# Side-chain swaps in a minibinder against a DUF4174 protein

The target was the DUF4174 domain-containing protein from Rhodobacterales.

Target sequence: MKIKLSVFTAVFVASLSGASLAQDVTVDPPAVVTVDPAQMIRPAAEVTLDEFLWIKRPVVVFADNPADPRYVEQMDLLTSRLDPLDERDVVIITDTDPKARSAVRQELRPRGFSLTVLTKDGTIIFRSPAPRSEREISAAIDAVPLRRQEIRDRLNTVRE

Starting minibinder sequence: DEEDEKEIRSVAKEMFRKNKNMTLSQAWTQIAKYLDKKGLSYLLDDAAFLIVRSEYDKFKAEQQ

Folding the sequences together gives this model.
């Protein structure tokens, strides 16, 4: 809708203004936002975990209602640092309506607020009953052997 | 829809203007109560959250 386009058209194209080709980006990308938040966030009612197998790393945020303070804190932590998550092929999946009984909720079976982070092969890296920072989530992802192999493959082969 | 999004944005703007120390969580909670009272709690989705966050970020930047 026009308002959504207006709000999210402020997403900046990736790359550093002026000097971008001279530098490889470190672990934390520059302050320029290159990701549209609306494209990284999917309601659990619209997806299944299977559709992300070998494509994305689900970061699933559960709450019993959308006003849960832990849910809001977790969403704030995630949406303030989207570029490191996008670099790791993260998809953020939200579920604040247990009565809808989404496929994602039925599979992961949370209680109250719950953060669940999965690998691309569908295994759970961790669950947390409290919000976690983007850096904590990224560190957990980077420690997994599947992620280490993925980085090696990208250094050897560039795909379009 | 577009009109609902304009209303959420307007409410968020006013809330931050009236309460300069209001947190994102406080604002979202009050908007959730507002929409629930109107029978519109189905509007409390990711798009609405991002609208309120956008207004919060603008408001905090203006306090610099």
């Amino acid at each position: 809708m026009k308002i959504k386009l207006s709000v999210f058209t402020a997403v900046f194209v990736a790359s550093l203004s002026g000097a971008s080709l001279a530098q490889d980006v470190t672990v934390d990308p520059p302050a320029v936002v290159t990701v549209d938040p609306a494209q990284m966030i999917r309601p659990a009612a619209e997806v299944t975990l299977d559709e992300f197998l070998w494509i994305k790393r689900p970061v699933v945020v559960f709450a019993d209602n959308p006003a849960d303070p832990r849910y809001v804190e977790q969403m704030d932590l995630l949406t303030s640092r989207l570029d490191p998550l996008d670099e790791r092929d993260v998809v953020i999946i939200t579920d604040t309506d247990p009565k809808a009984r989404s496929a994602v909720r039925q599979e992961l079976r949370p209680r109250g607020f719950s953060l669940t982070v999965l690998t691309k092969d569908g295994t759970i890296i961790f669950r947390s009953p409290a919000p976690r920072s983007e850096r904590e989530i990224s560190a957990a992802i980077d420690a997994v052997p599947l992620r280490r192999q993925e980085i090696r493959d990208r250094l050897n082969t560039v795909r379009e | 829809d577009e009109e609902d999004e304009k209303e959420i944005r307007s409410v968020a703007k006013e809330m931050f203007r009236k309460n300069k120390n209001m947190t994102l969580s406080q604002a979202w909670t009050q908007i959730a109560k507002y929409l629930d009272k109107k029978g519109l709690s189905y509007l409390l989705d990711d798009a609405a959250f991002l609208i309120v966050r956008s207004e919060y970020d603008k408001f905090k930047a203006e306090q610099q």

All structures and binding outcomes described here were predicted by computation, and none was tested by experiment.

## 1. K20P, S25V, T29A and D46I

Together, K20P, S25V, T29A and D46I ranked lower than the starting design, which remained the running best. In the binder's third helix, D46 had rested against target I41 and T94 and hydrogen-bonded to T94. Binder S25 and T29, in the second helix, had only grazed target V72 and A67, and loop residue K20 had no lasting contact. The variant could not be placed reliably on the target. Loss of the hydrogen bond was a plausible cause, but this trial did not isolate it.

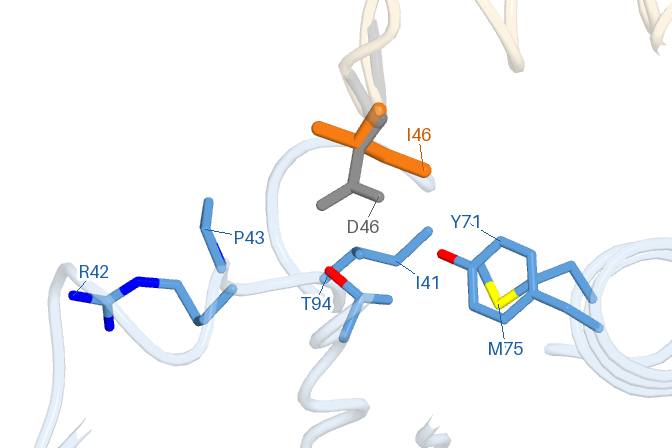
D46I near target I41 and T94, with the variant overlaid on the earlier pose, the old side chain in gray, the new one in orange and target residues in blue. Here and below, any dashes link polar atoms that lie close in one sampled model; the text goes by what most predictions agree on, which may be fewer bonds.

## 2. K6D

K6D was predicted to be neutral and was not kept. Neither side chain at this position in the binder's first helix held a contact with the target, which may explain why reversing the charge mattered little, although the pose moved.

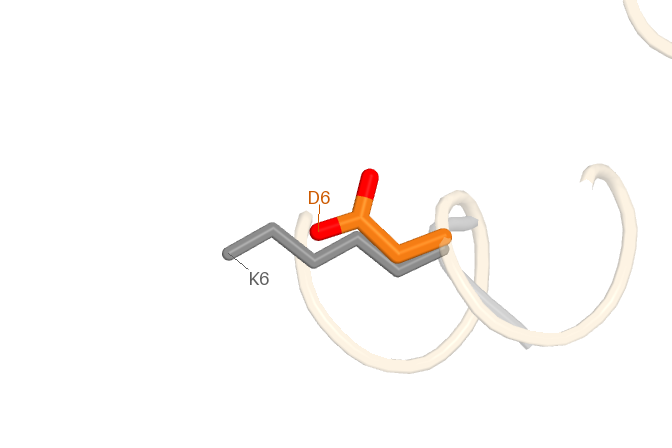
K6D, with the old binder overlaid on the new pose and no target residue near enough to draw.

## 3. L44Y

Predicted binding was far weaker with L44Y, so leucine stayed. L44, in the binder's third helix, had lain against target P66, whereas the tyrosine variant had no dependable binding pose. The space beside the proline may have suited an aliphatic side chain better than a larger, rigid ring with a polar tip.

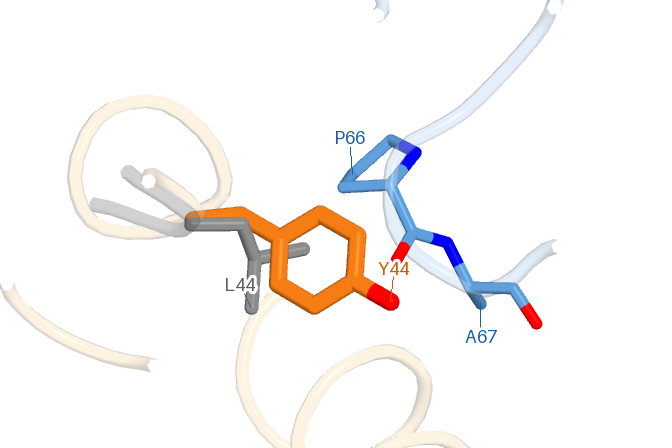
L44Y beside target P66 and A67, with the variant overlaid on the earlier pose.

## 4. R53K

R53K ranked higher and became the running best. In the binder's third helix, arginine had formed a salt bridge with target D76 and leaned on S80. In a shifted pose, lysine preserved the salt bridge, packed against target T79 and hydrogen-bonded to S80. Its compact amino group probably fitted this polar stretch of target helix better than arginine's broad guanidinium group, while supplying the same charge.

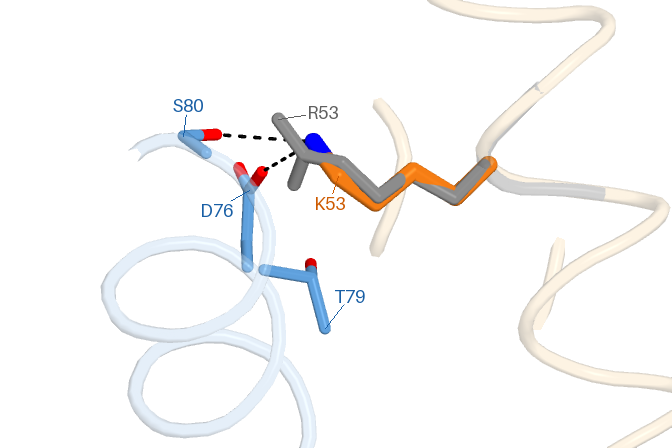
R53K with target D76, T79 and S80, the old binder overlaid on the new pose.

## 5. D46I

On its own, D46I was predicted to be strongly deleterious and was discarded. Binder D46 had touched target I41 and hydrogen-bonded to T94, and with isoleucine no convincing complex emerged. Although I41 offered a hydrophobic neighbor, an isoleucine side chain cannot accept a hydrogen bond from threonine. The site appeared to need aspartate's polarity, its shape or both.

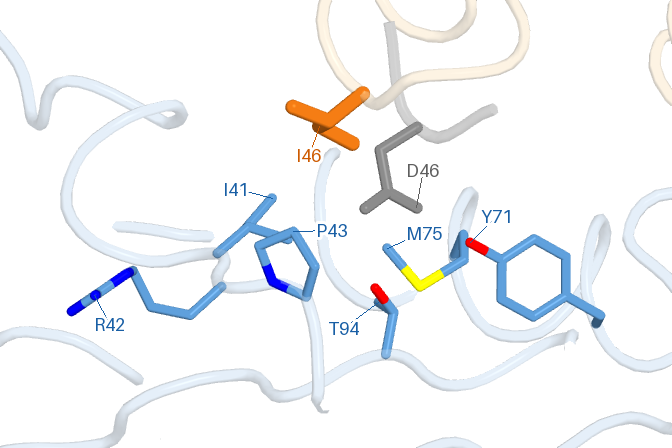
D46I among target I41, Y71, M75 and T94.

## 6. D1F

The predicted effect of D1F was negative, leaving the running best unchanged. The binder's first residue had no stable target contact in either form. The pose changed, bringing binder W28 against target A67 and binder L50 against target T79, but these gains did not explain the lower rank.

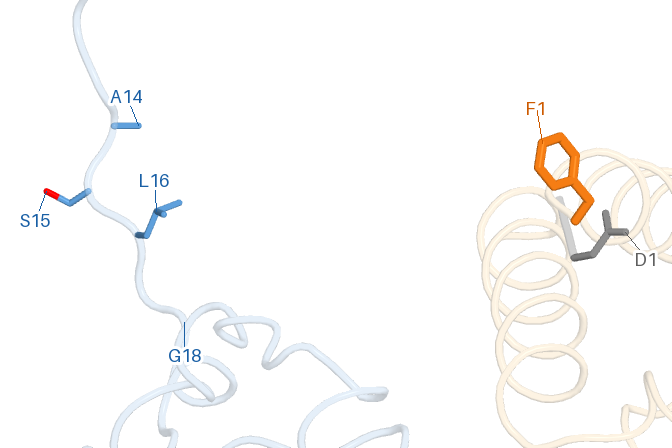
D1F with target A14, S15, L16 and G18.

## 7. Y34H

Y34H ranked about level with the running best and was not carried forward. Both tyrosine and histidine, in the binder's second helix, lay against target F8 despite a change of pose. Either aromatic ring seemed adequate for that contact.

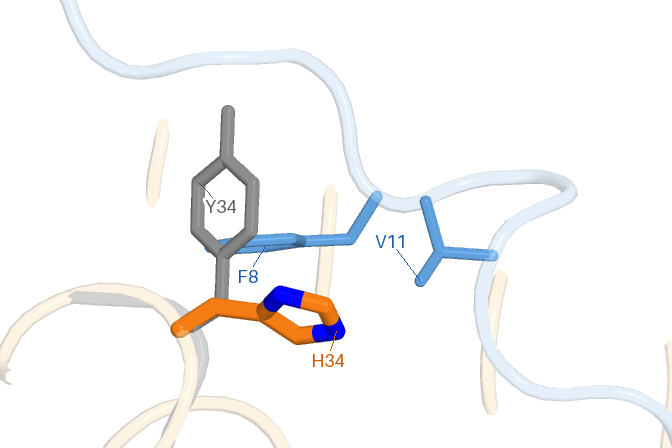
Y34H near target F8 and V11, with the old binder overlaid on the new pose.

## 8. A32I

A32I strengthened predicted binding and joined K53 in the running best. Alanine, in the binder's second helix, had scarcely reached target A67. With the pose adjusted, isoleucine packed against both P66 and A67. The larger hydrocarbon side chain probably filled space over this nonpolar part of the target loop.

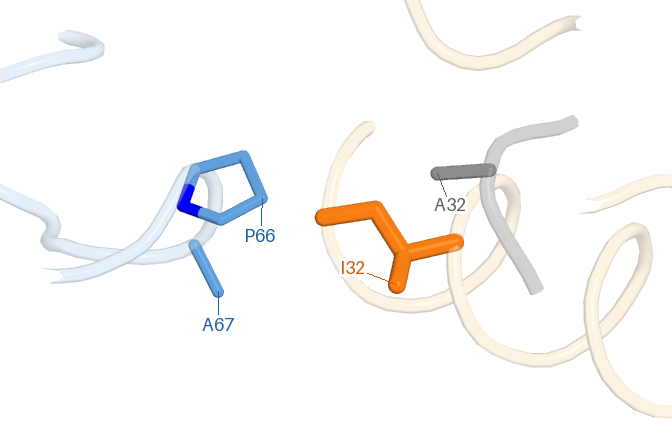
A32I beside target P66 and A67.

## 9. T29N, Y42Q, D45S and A47L

The combination of T29N, Y42Q, D45S and A47L was predicted to be beneficial, and all four swaps were kept. The binder repositioned, and its N29 settled against target A67, which threonine had only brushed. Binder Y42, in a loop, and D45 and A47, in the third helix, had touched target K2, M1 and L5 respectively, but their replacements had no persistent partners. Those contacts with the target's N-terminus thus seemed dispensable, although this trial could credit no single swap.

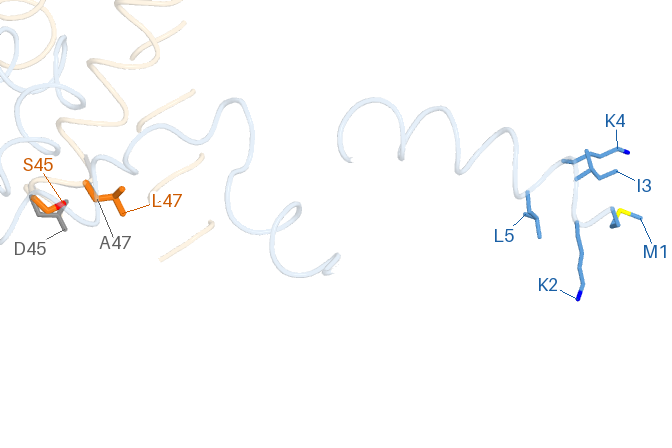
A47L and D45S with target residues M1 through L5.

## 10. F49I

F49I ranked far lower and was dropped. F49, in the binder's third helix, had packed against target M75, and the variant's placement was uncertain. Aromatic rings pair favorably with methionine, and the shorter, branched isoleucine probably lacked the necessary reach and flat face. Hydrophobicity alone did not appear sufficient.

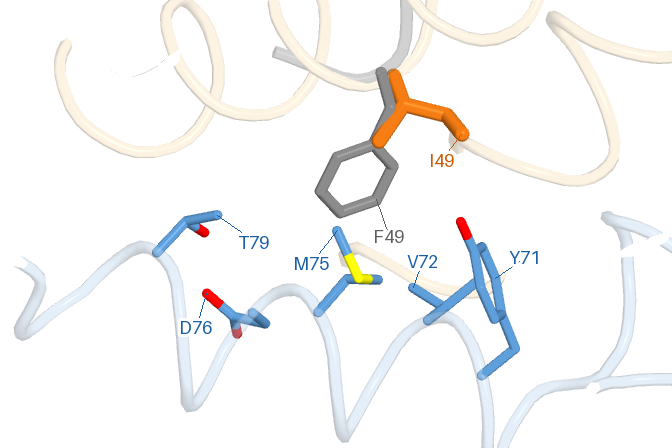
F49I near target M75, D76 and T79, with the variant overlaid on the earlier pose.

## 11. D46N, F49A, L50Q and K53R

With D46N, F49A, L50Q and K53R, predicted binding was much weaker, and none was retained. No reliable pose remained after these changes along the binder's third helix. They removed the charge beside target T94 and the ring against M75, put a polar amide where leucine had met target P37, I41 and T79, and restored arginine opposite D76. Earlier trials had shown binder positions 46, 49 and 53 to be sensitive, but each swap's share of this loss was unknown.

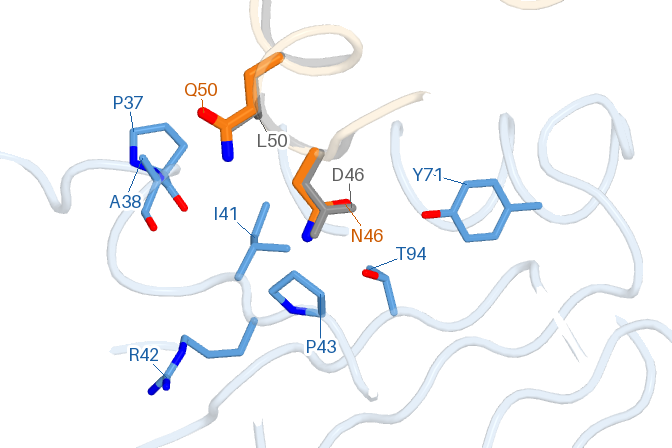
D46N and L50Q near target P37, A38, I41 and T94, with the variant overlaid on the earlier pose.

## 12. I32E

I32E had a large negative predicted effect, and isoleucine was retained. Binder I32 had covered target P66 and A67, while the glutamate variant found no well-defined position. A carboxylate is costly to strip of water, and these nonpolar side chains probably offered little in return.

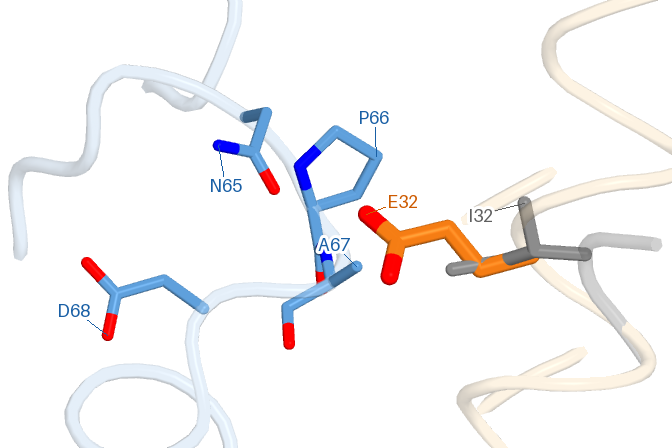
I32E beside target N65, P66, A67 and D68, with the variant overlaid on the earlier pose.

## 13. S45D

The reversion S45D ranked lower, so serine stayed. Neither binder residue engaged the target consistently, and contacts therefore did not account for the difference. The result did suggest that D45S had contributed to the gain in trial 9.

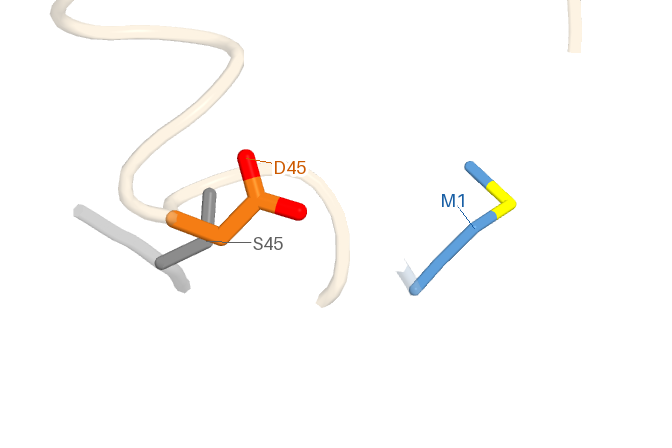
S45D with target M1.

## 14. W28Y

W28Y was predicted to be deleterious and was set aside. Like tryptophan, tyrosine in the binder's second helix hydrogen-bonded to the backbone of target P66 and touched V72, and it also packed against P66. As the pose moved, binder Q42 gained hydrogen bonds to target T96 and contact with D97. However, binder L24 and S25 lost their packing against target V72, as did binder I32 against A67. These losses may have outweighed the gains.

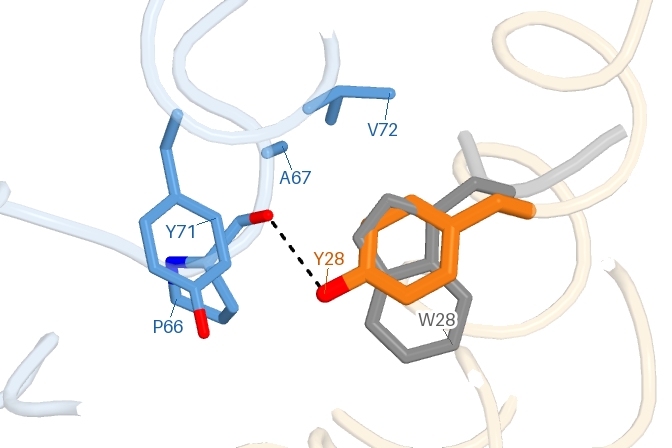
W28Y with target P66, A67, Y71 and V72, the old binder overlaid on the new pose.

## 15. L24A

L24A greatly weakened predicted binding and was not adopted. From the binder's second helix, L24 had spanned target V72 and D76. The alanine variant gave no trustworthy pose, probably because a methyl group was too short to maintain that packing against the target helix.

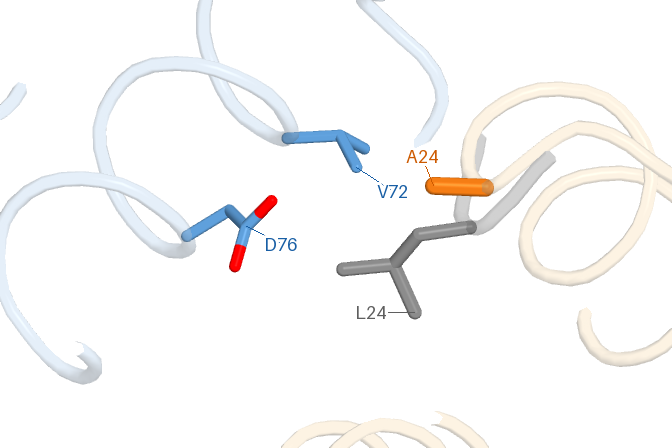
L24A opposite target V72 and D76, with the variant overlaid on the earlier pose.

## 16. W28M

The predicted effect of W28M was positive, and it entered the running best. Methionine stayed against target V72 but gave up the hydrogen bond to the P66 backbone. Binder Q42 gained hydrogen bonds to the backbone and side chain of target T96 and packed against D97. Meanwhile, binder S25, N29 and L50 eased away from target V72, A67 and T79 respectively.

The bond to P66 was apparently unnecessary. Because the same Q42 contacts had appeared with the lower-ranking tyrosine, they were unlikely to be the whole explanation. A flexible methionine may have allowed them without the change of pose that accompanied tyrosine.

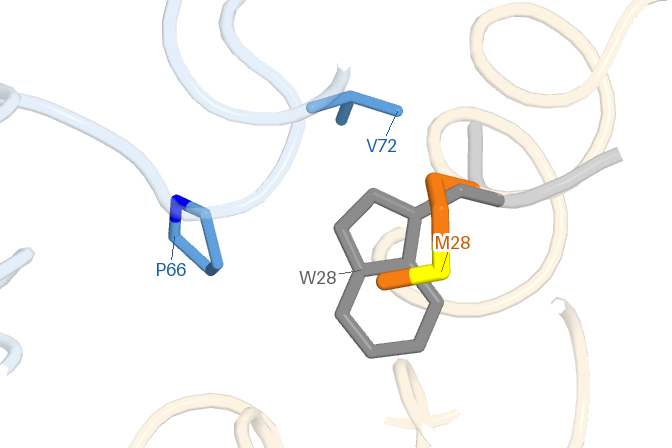
W28M beside target P66 and V72.

## 17. E5K

E5K left predicted binding essentially unchanged and was not kept. The pose altered, but neither residue had a steady partner on the target. As in trial 2, the binder's first helix tolerated a charge reversal.

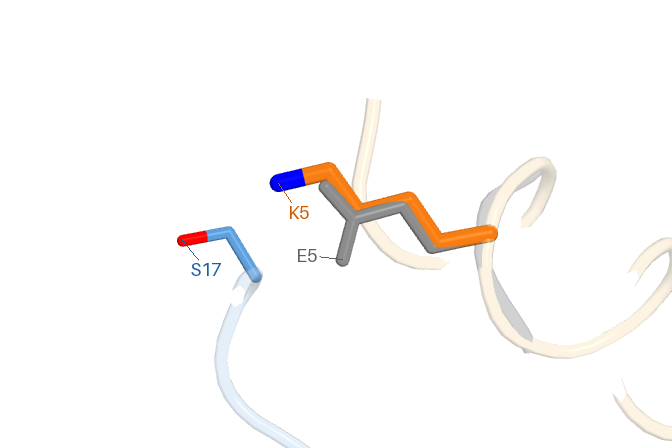
E5K near target S17, with the old binder overlaid on the new pose.

## 18. M28W, Q30E, I32A and Q42Y

The variant carrying M28W, Q30E, I32A and Q42Y ranked far lower, and the running best stood. Binder W28 recovered its hydrogen bond to target P66, but A32 only skimmed target A67, and Y42 lost glutamine's contacts with target T96 and D97. Binder position 30 had no regular partner in either form. In the shifted pose, binder S25 and L44 gained packing against target V72 and P66, while F49 lost it against target D76 and T79. The losses at positions 32 and 42 were plausible causes, though the swaps were not separated.

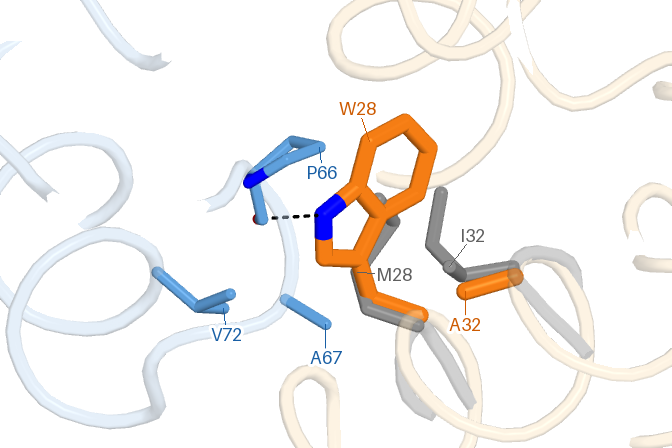
M28W and I32A with target P66, A67 and V72, the old binder overlaid on the new pose.

## 19. S25K, N29L, I32V and L50F

S25K, N29L, I32V and L50F were jointly predicted to be strongly deleterious and were rejected. Binder S25 had lightly touched target A67, P69 and V72, and N29 had just reached A67. Binder I32 had packed against target P66 and A67, and L50 against target P37, A38 and I41. The variant had no credible pose. Larger residues at 25, 29 or 50 may have crowded the interface, or valine may have underfilled its site, but the cause remained unresolved.

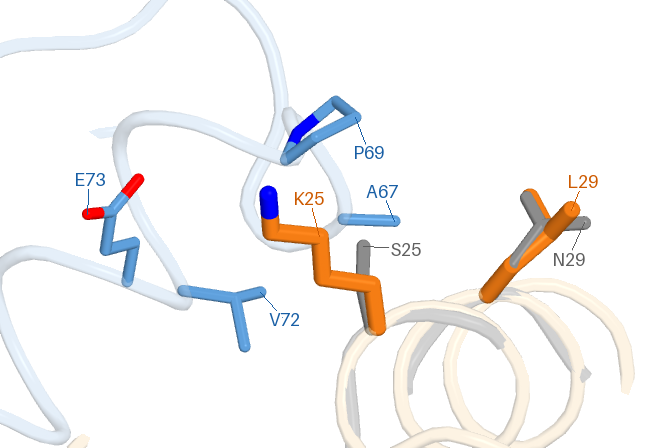
S25K and N29L near target A67, P69, V72 and E73, with the variant overlaid on the earlier pose.

## The final design and what the predictions favored

The best design overall came from trial 16 and carried W28M, T29N, A32I, Y42Q, D45S, A47L and R53K. It ranked far higher than the start, and its interface was predicted with confidence.

Final sequence: DEEDEKEIRSVAKEMFRKNKNMTLSQAMNQIIKYLDKKGLSQLLSDLAFLIVKSEYDKFKAEQQ

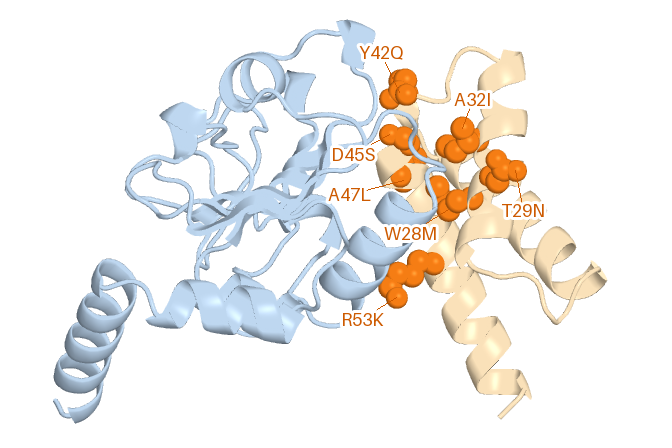
The whole final complex, with the target in pale blue, the binder in pale orange and side chains that differ from the start as orange spheres.

On the binder's second helix, the predictions favored substantial nonpolar side chains: L24 against target V72 and D76, a flexible M28 against V72, and I32 over P66 and A67. On the third helix, they favored D46 hydrogen-bonded to target T94, an aromatic F49 against target M75, D76 and T79, and K53 paired with target D76 and S80. Binder S45, which ended beside target P66, was preferred to aspartate. Binder Q42 at target T96 and D97, and binder L50 at target P37, A38 and I41, completed the interface, although neither position was varied alone.

The predictions argued against alanine at binder positions 24 and 32, acidic residues at 32 and 45, tyrosine at 28 and 44, and isoleucine at 46 and 49. Charge reversals at 5 and 6 offered no benefit. Overall, they favored nonpolar side chains matched in size and shape to each patch of the target, with polar partners retained for its T94, D76 and S80.